# Side chains at the interface of a minibinder and a plug domain protein

The binder covers a surface where the target's β-strands meet helices and loops, presenting aliphatic and aromatic side chains among several charged ones. The target is a TonB-dependent receptor plug domain-containing protein from Flavobacterium, possibly represented here by a single domain.

Target sequence: MRTIIIAIISLLSFSMHSQNRYELQDQGKDKFYLSDFITQMADRKIIKTEPIIVIDGKPYRFQDLEKEKLPLYKNQIEKITLLDREKGIAIYGNFAEGGVVIVTTNKKENSGSHE

Starting minibinder, 94 residues: QRRLRRRRLRFEVIVDPSDASDPFFPSATPKPLDKEVILVAVLKRLLDEDGEILSAELAVLTTSGNVVKAKAPATKNADGTYTVKVEAEEEVPQ

Every structure and outcome here comes from computation, not from measurement. Each round mutates the parent sequence, meaning the best design so far, and only an improved variant replaces it.

Round 1. The mutation is V to A at position 67, in binder strand 4, where valine rests against target K87 and I91. The variant is predicted to bind more loosely than the parent sequence. No reliable bound arrangement emerges, perhaps because alanine is too short to cover these helical residues.

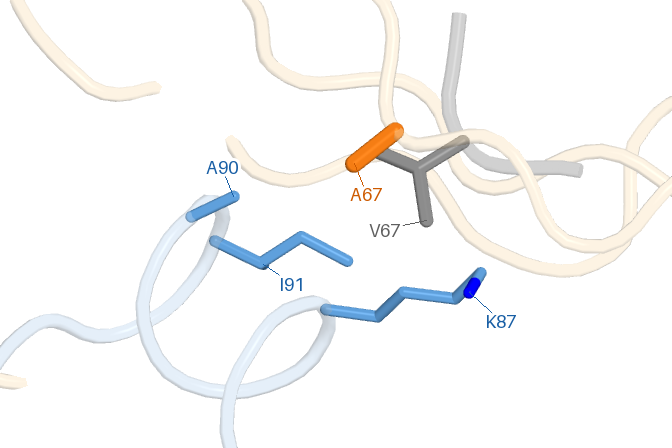
V to A at position 67, with the old side chain gray, the new one orange, and target K87, A90 and I91 blue. Throughout, dashed lines are the polar contacts of just the one model drawn; only those that persist from model to model count as bonds in the text.

Round 2. A to S at position 59 changes a strand 3 residue that touches target I91. This binder is predicted to be comparable to the parent, which is retained. Serine keeps that contact and hydrogen-bonds to the backbone of target A90. The binder also shifts, gaining contacts with target R61 while its F24 loses several, so gains and losses may cancel.

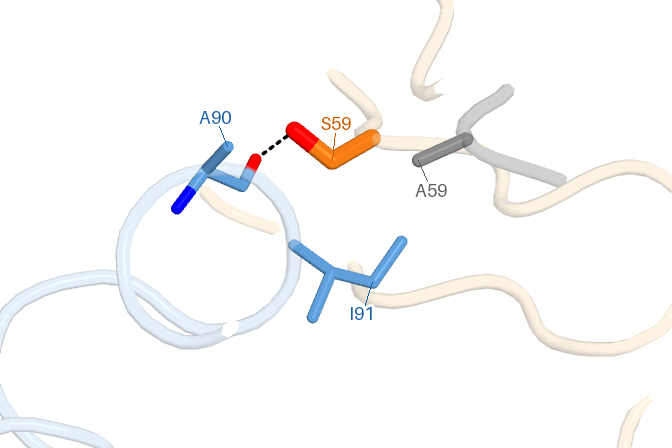
A to S at position 59, with target A90 and I91.

Round 3. Strand 2 receives L to D at position 39 and A to I at position 41. The leucine contacts target G57, I91 and Y92, while the alanine grazes I91. When both mutations enter the parent sequence, predicted binding declines. The binder cannot be placed reliably. Burying a carboxylate is a plausible cost, although either mutation could be responsible.

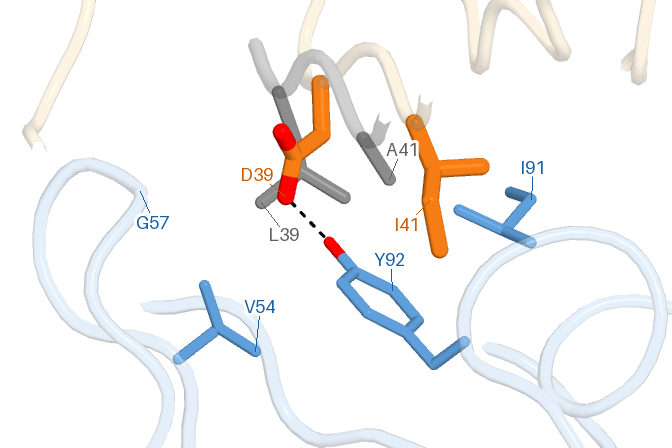
L to D at position 39 and A to I at position 41, with target G57, I91 and Y92.

Round 4. L to K at position 39 accompanies L to Q at position 61, in strand 3. The first leucine meets target G57, I91 and Y92, and the second L83 and I102. Binding is expected to be looser than the parent's. The modelled complex is uncertain, possibly because polar groups must shed water to occupy this largely nonpolar surface.

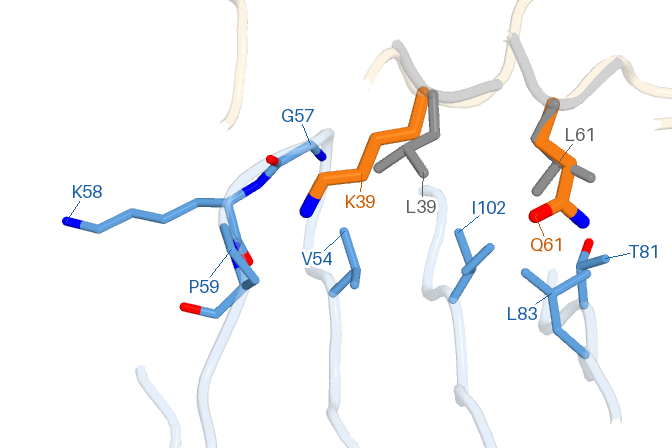
L to K at position 39 and L to Q at position 61, overlaid on the parent's pose, with target G57, L83 and I102.

Round 5. F to E at position 24 replaces a loop aromatic lying against target I52, P59, R61 and F95. The glutamate binder is a stronger predicted hit and becomes the parent sequence. E24 retains only target F95, but the binder shifts: its F25 reaches target I52 and R61, and its D22 forms a salt bridge with R61. The benefit may come from this rearrangement.

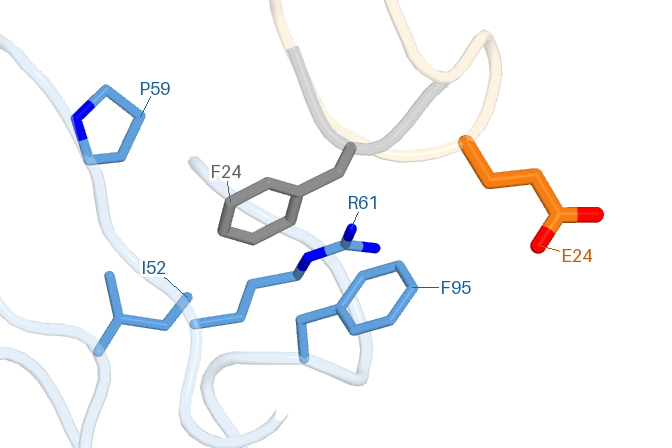
F to E at position 24, with target I52, P59, R61 and F95.

Round 6. K to T at position 85 alters a strand 6 residue with no persistent target contact. When it is introduced, predicted binding holds steady, and the parent stays. Threonine also makes no lasting contact, which probably explains the indifference, although binder E24 loses touch with target F95.

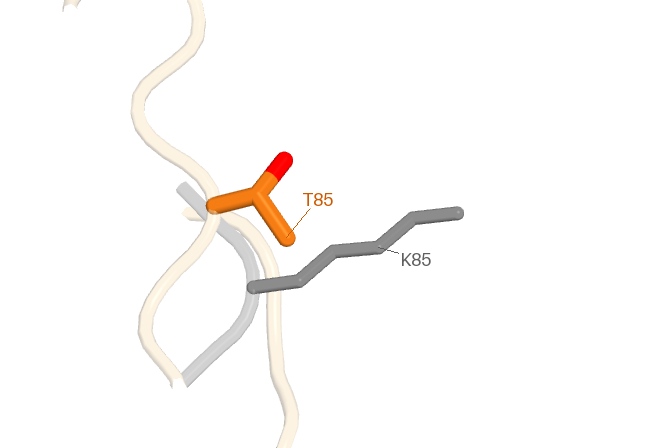
K to T at position 85, with no target residue near enough to draw.

Round 7. E to W at position 24 replaces the glutamate touching target F95. The variant is modelled as a looser binder than the parent. Tryptophan also reaches only F95, while binder V67 loses a contact with target A90. The large ring may disturb the binder's seating without adding useful packing.

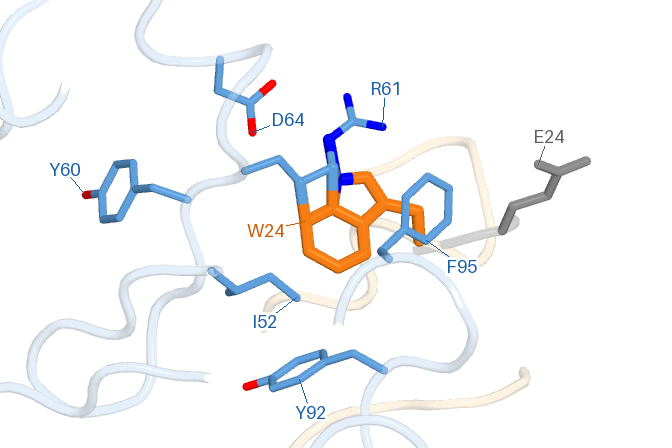
E to W at position 24, with target I52, R61, Y92 and F95.

Round 8. A to N at position 28 lengthens a loop residue that only brushes target G57 and P59. The asparagine binder is predicted to be a stronger hit and is carried forward. N28 settles against target K58 and P59, suggesting that its extra reach improves the fit along this strand.

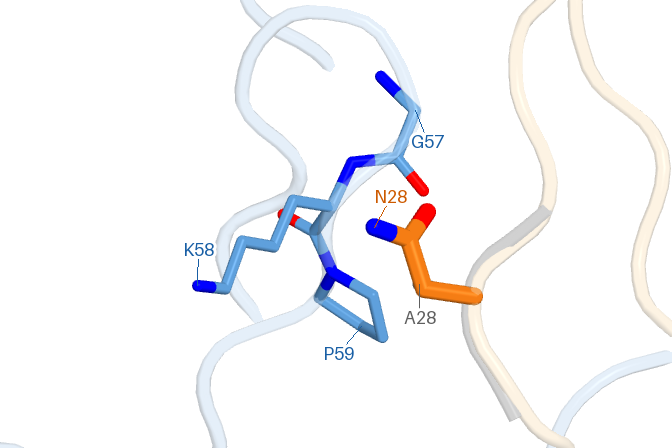
A to N at position 28, with target G57, K58 and P59.

Round 9. A to L at position 41 enlarges a residue in faint contact with target I91 and Y92. When leucine enters the parent sequence, predicted binding declines sharply. No dependable complex is available to explain why, though the branched shape may fit poorly here.

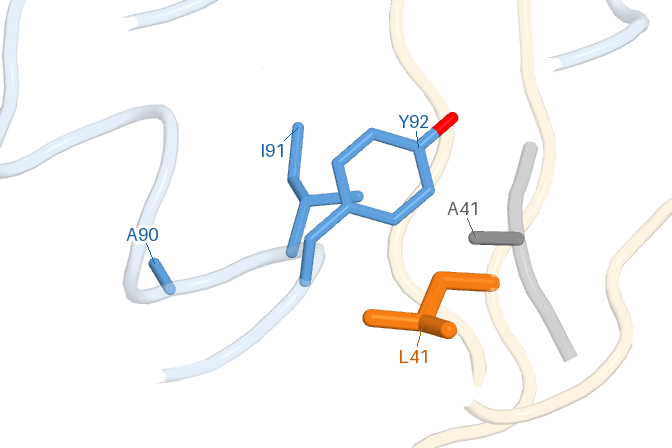
A to L at position 41, with target A90, I91 and Y92.

Round 10. A to E at position 59 replaces the methyl group against target I91. The variant is predicted to bind far more loosely than the parent. Its placement is unresolved. A site that accepts alanine or serine probably lacks the room or solvation that glutamate needs.

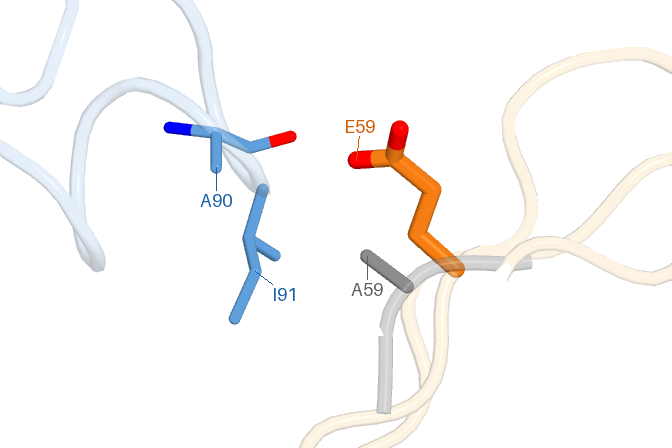
A to E at position 59, with target A90 and I91.

Round 11. F to E at position 25 changes the loop residue nestled among target I52, P59, R61, Y92 and F95. This binder is a much weaker predicted hit than the parent. It has no well-defined docking position, consistent with the phenyl ring serving as a hydrophobic anchor.

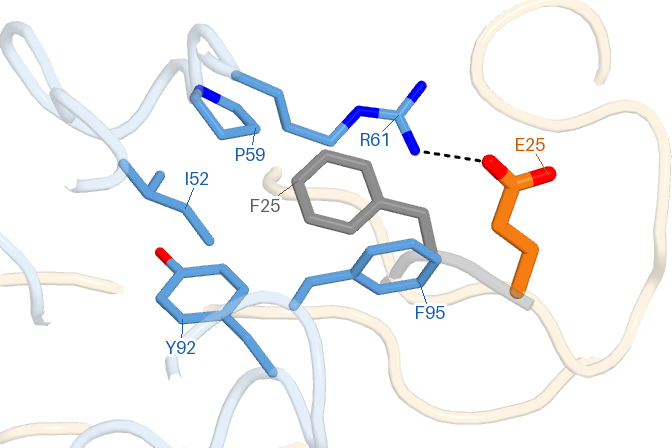
F to E at position 25, with target I52, P59, R61, Y92 and F95.

Round 12. Strand 2 receives I to R at position 38 and L to A at position 39. The isoleucine skims target I102, and the leucine contacts target G57 and Y92. When the pair is introduced, predicted binding falls steeply. No trustworthy arrangement results. Lost nonpolar packing, added charge or both could be the cause.

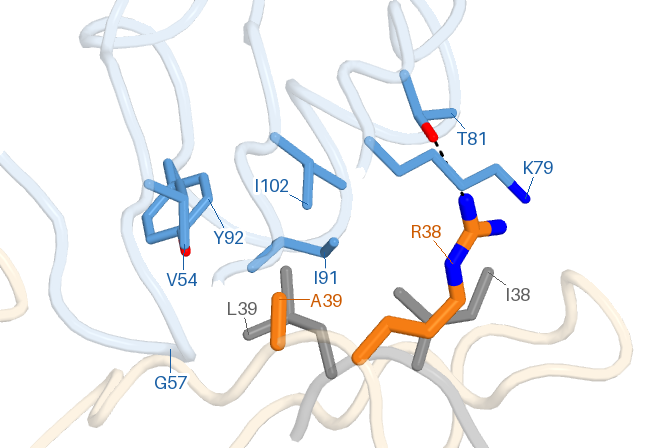
I to R at position 38 and L to A at position 39, with target G57, T81, Y92 and I102.

Round 13. Strand 4 receives G to L at position 65 and V to E at position 67. The glycine backbone hydrogen-bonds to target K87, and the valine contacts K87 and I91. Computed binding is looser than the parent's. L65 keeps the hydrogen bond, E67 lies against target A90 and I91, and binder T29 gains a backbone hydrogen bond with target G57. Charge beside nonpolar residues may outweigh that gain, though replacing glycine could also strain the backbone.

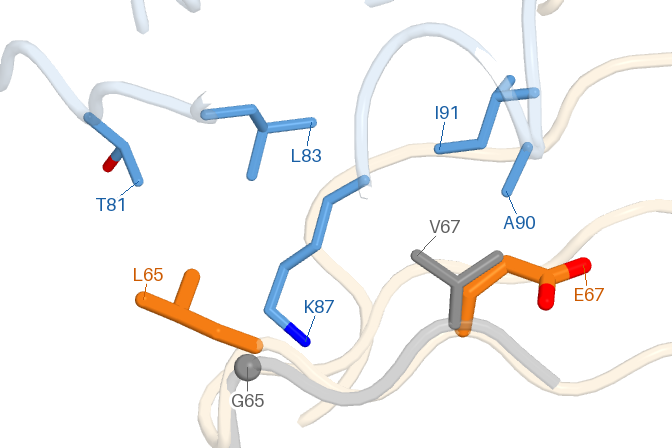
G to L at position 65 and V to E at position 67, with target K87, A90 and I91.

Round 14. E to M at position 24 accompanies L to V at position 61. The glutamate now scarcely reaches target F95, and the leucine contacts target L83. The resulting binder is a stronger predicted hit and becomes the parent sequence. M24 only grazes target Y92 and F95, V61 meets target L83 and I102, and binder I38 gains target T81. Binder D22 loses its salt bridge, and binder L39 loses target Y92. Better packing on the target's strands may explain the gain, but neither mutation is tested alone.

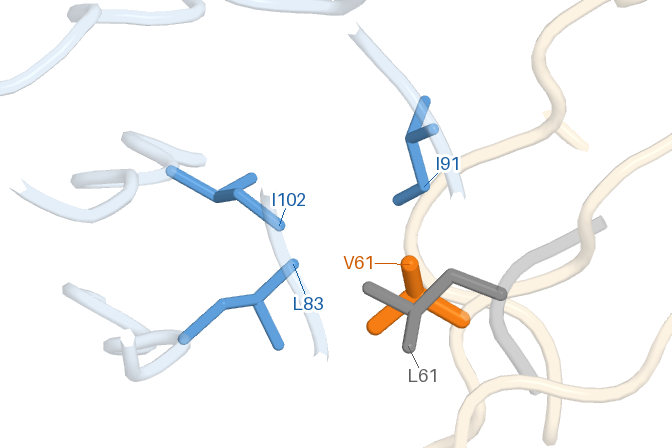
L to V at position 61, with target L83, I91 and I102.

Round 15. The mutations are F to Y at position 25 and L to Y at position 39. The phenylalanine contacts target I52, P59, R61, Y92 and F95, and the leucine now touches V54, G57 and I102. When both tyrosines enter the parent, predicted binding declines greatly. Y39 keeps the leucine's contacts and hydrogen-bonds to target Y92. Y25 hydrogen-bonds to target D64 but retains only P59, while binder M24 takes up target I52 and R61. The new bonds may not repay displacement of the ring at 25, although Y39 could share the blame.

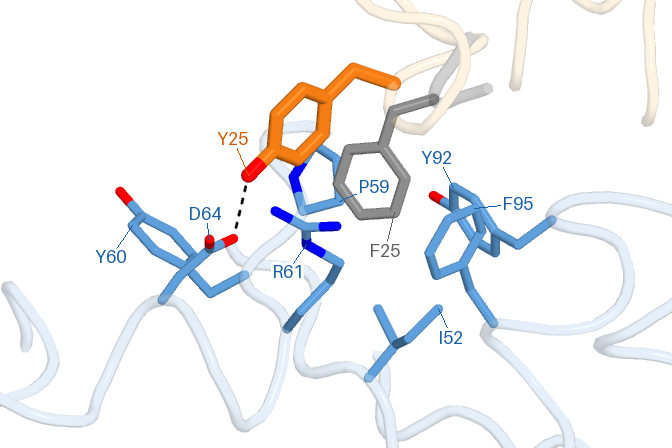
F to Y at position 25, with target I52, P59, R61, D64 and Y92.

Round 16. N to A at position 28 accompanies A to W at position 41. The asparagine now touches target G57 and hydrogen-bonds to its backbone, while the alanine brushes target I91. The variant is predicted to bind more tightly than the parent, and both mutations are kept. W41 lies against target I91 and Y92 and hydrogen-bonds to Y92, as does the backbone of binder P26. A28 holds target G57 through a backbone hydrogen bond. The flat indole plausibly supplies a fit that leucine cannot, though its effect is not isolated.

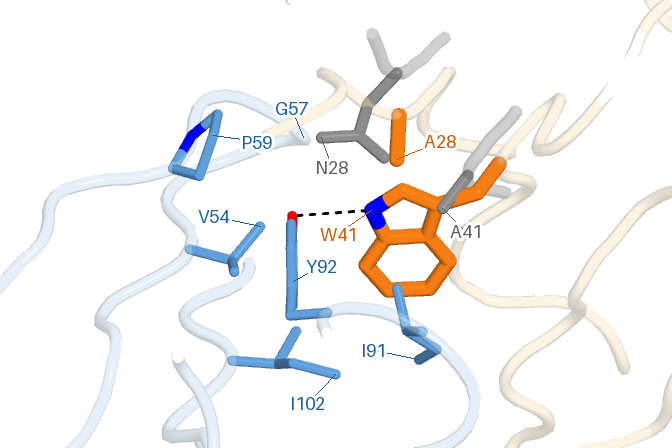
N to A at position 28 and A to W at position 41, with target G57, I91 and Y92.

Round 17. Strand 4 receives V to Y at position 67 and K to W at position 69. The valine contacts target L83, K87 and I91, and the lysine rests on target A90. This binder is a far weaker predicted hit than the parent. No convincing complex forms in the model, perhaps because one or both rings crowd the target helix.

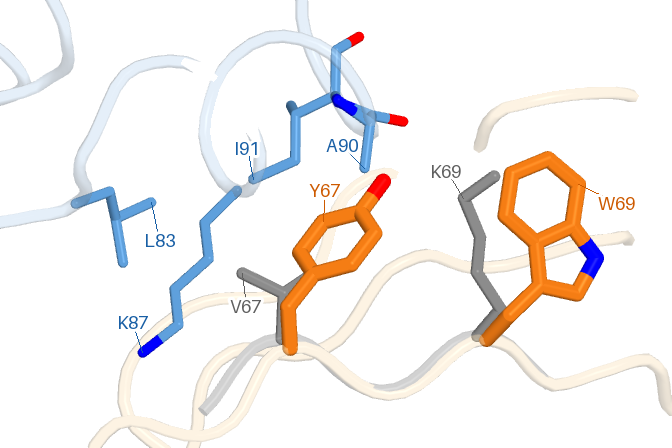
V to Y at position 67 and K to W at position 69, overlaid on the parent's pose, with target L83, K87, A90 and I91.

The best design is the variant from round 16, which differs from the start by M24, W41 and V61. Its interface is modelled with confidence, and its predicted binding is far better than the starting design's.

Final sequence: QRRLRRRRLRFEVIVDPSDASDPMFPSATPKPLDKEVILVWVLKRLLDEDGEILSAELAVVTTSGNVVKAKAPATKNADGTYTVKVEAEEEVPQ

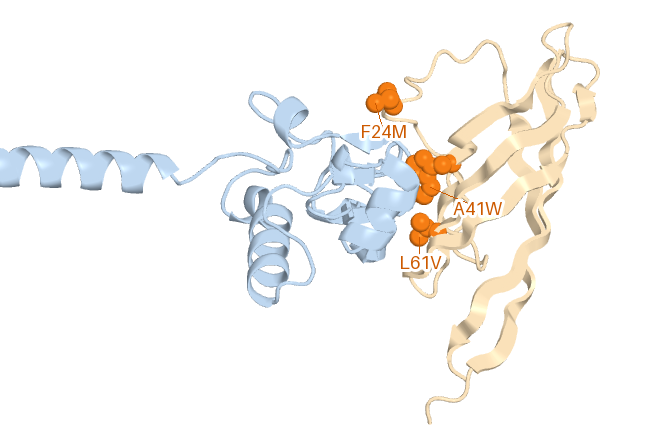
The final complex, with the target pale blue, the binder pale orange, and side chains that differ from the start as orange spheres.

The predictions favor a binder that covers target I91, Y92 and the neighbouring strands with closely fitted nonpolar side chains. In the binder's loop, they favor phenylalanine at 25, against target I52, P59, Y60, R61 and Y92, supported by backbone hydrogen bonds from positions 26 and 28. Position 24 does better with a flexible residue, such as glutamate or methionine, than with an aromatic one.

On the binder's strands, the favored combination is leucine at 39, tryptophan at 41, a small residue at 59, and valines at 61 and 67. Binder L43, G65 and K69 complete the contact with the target's helical surface. The predictions argue against charge at 25, 39, 59 or 67, leucine at 41, alanine at 67, and paired aromatics at 67 and 69. They also discourage trading the packing of binder F25 for extra hydrogen bonds.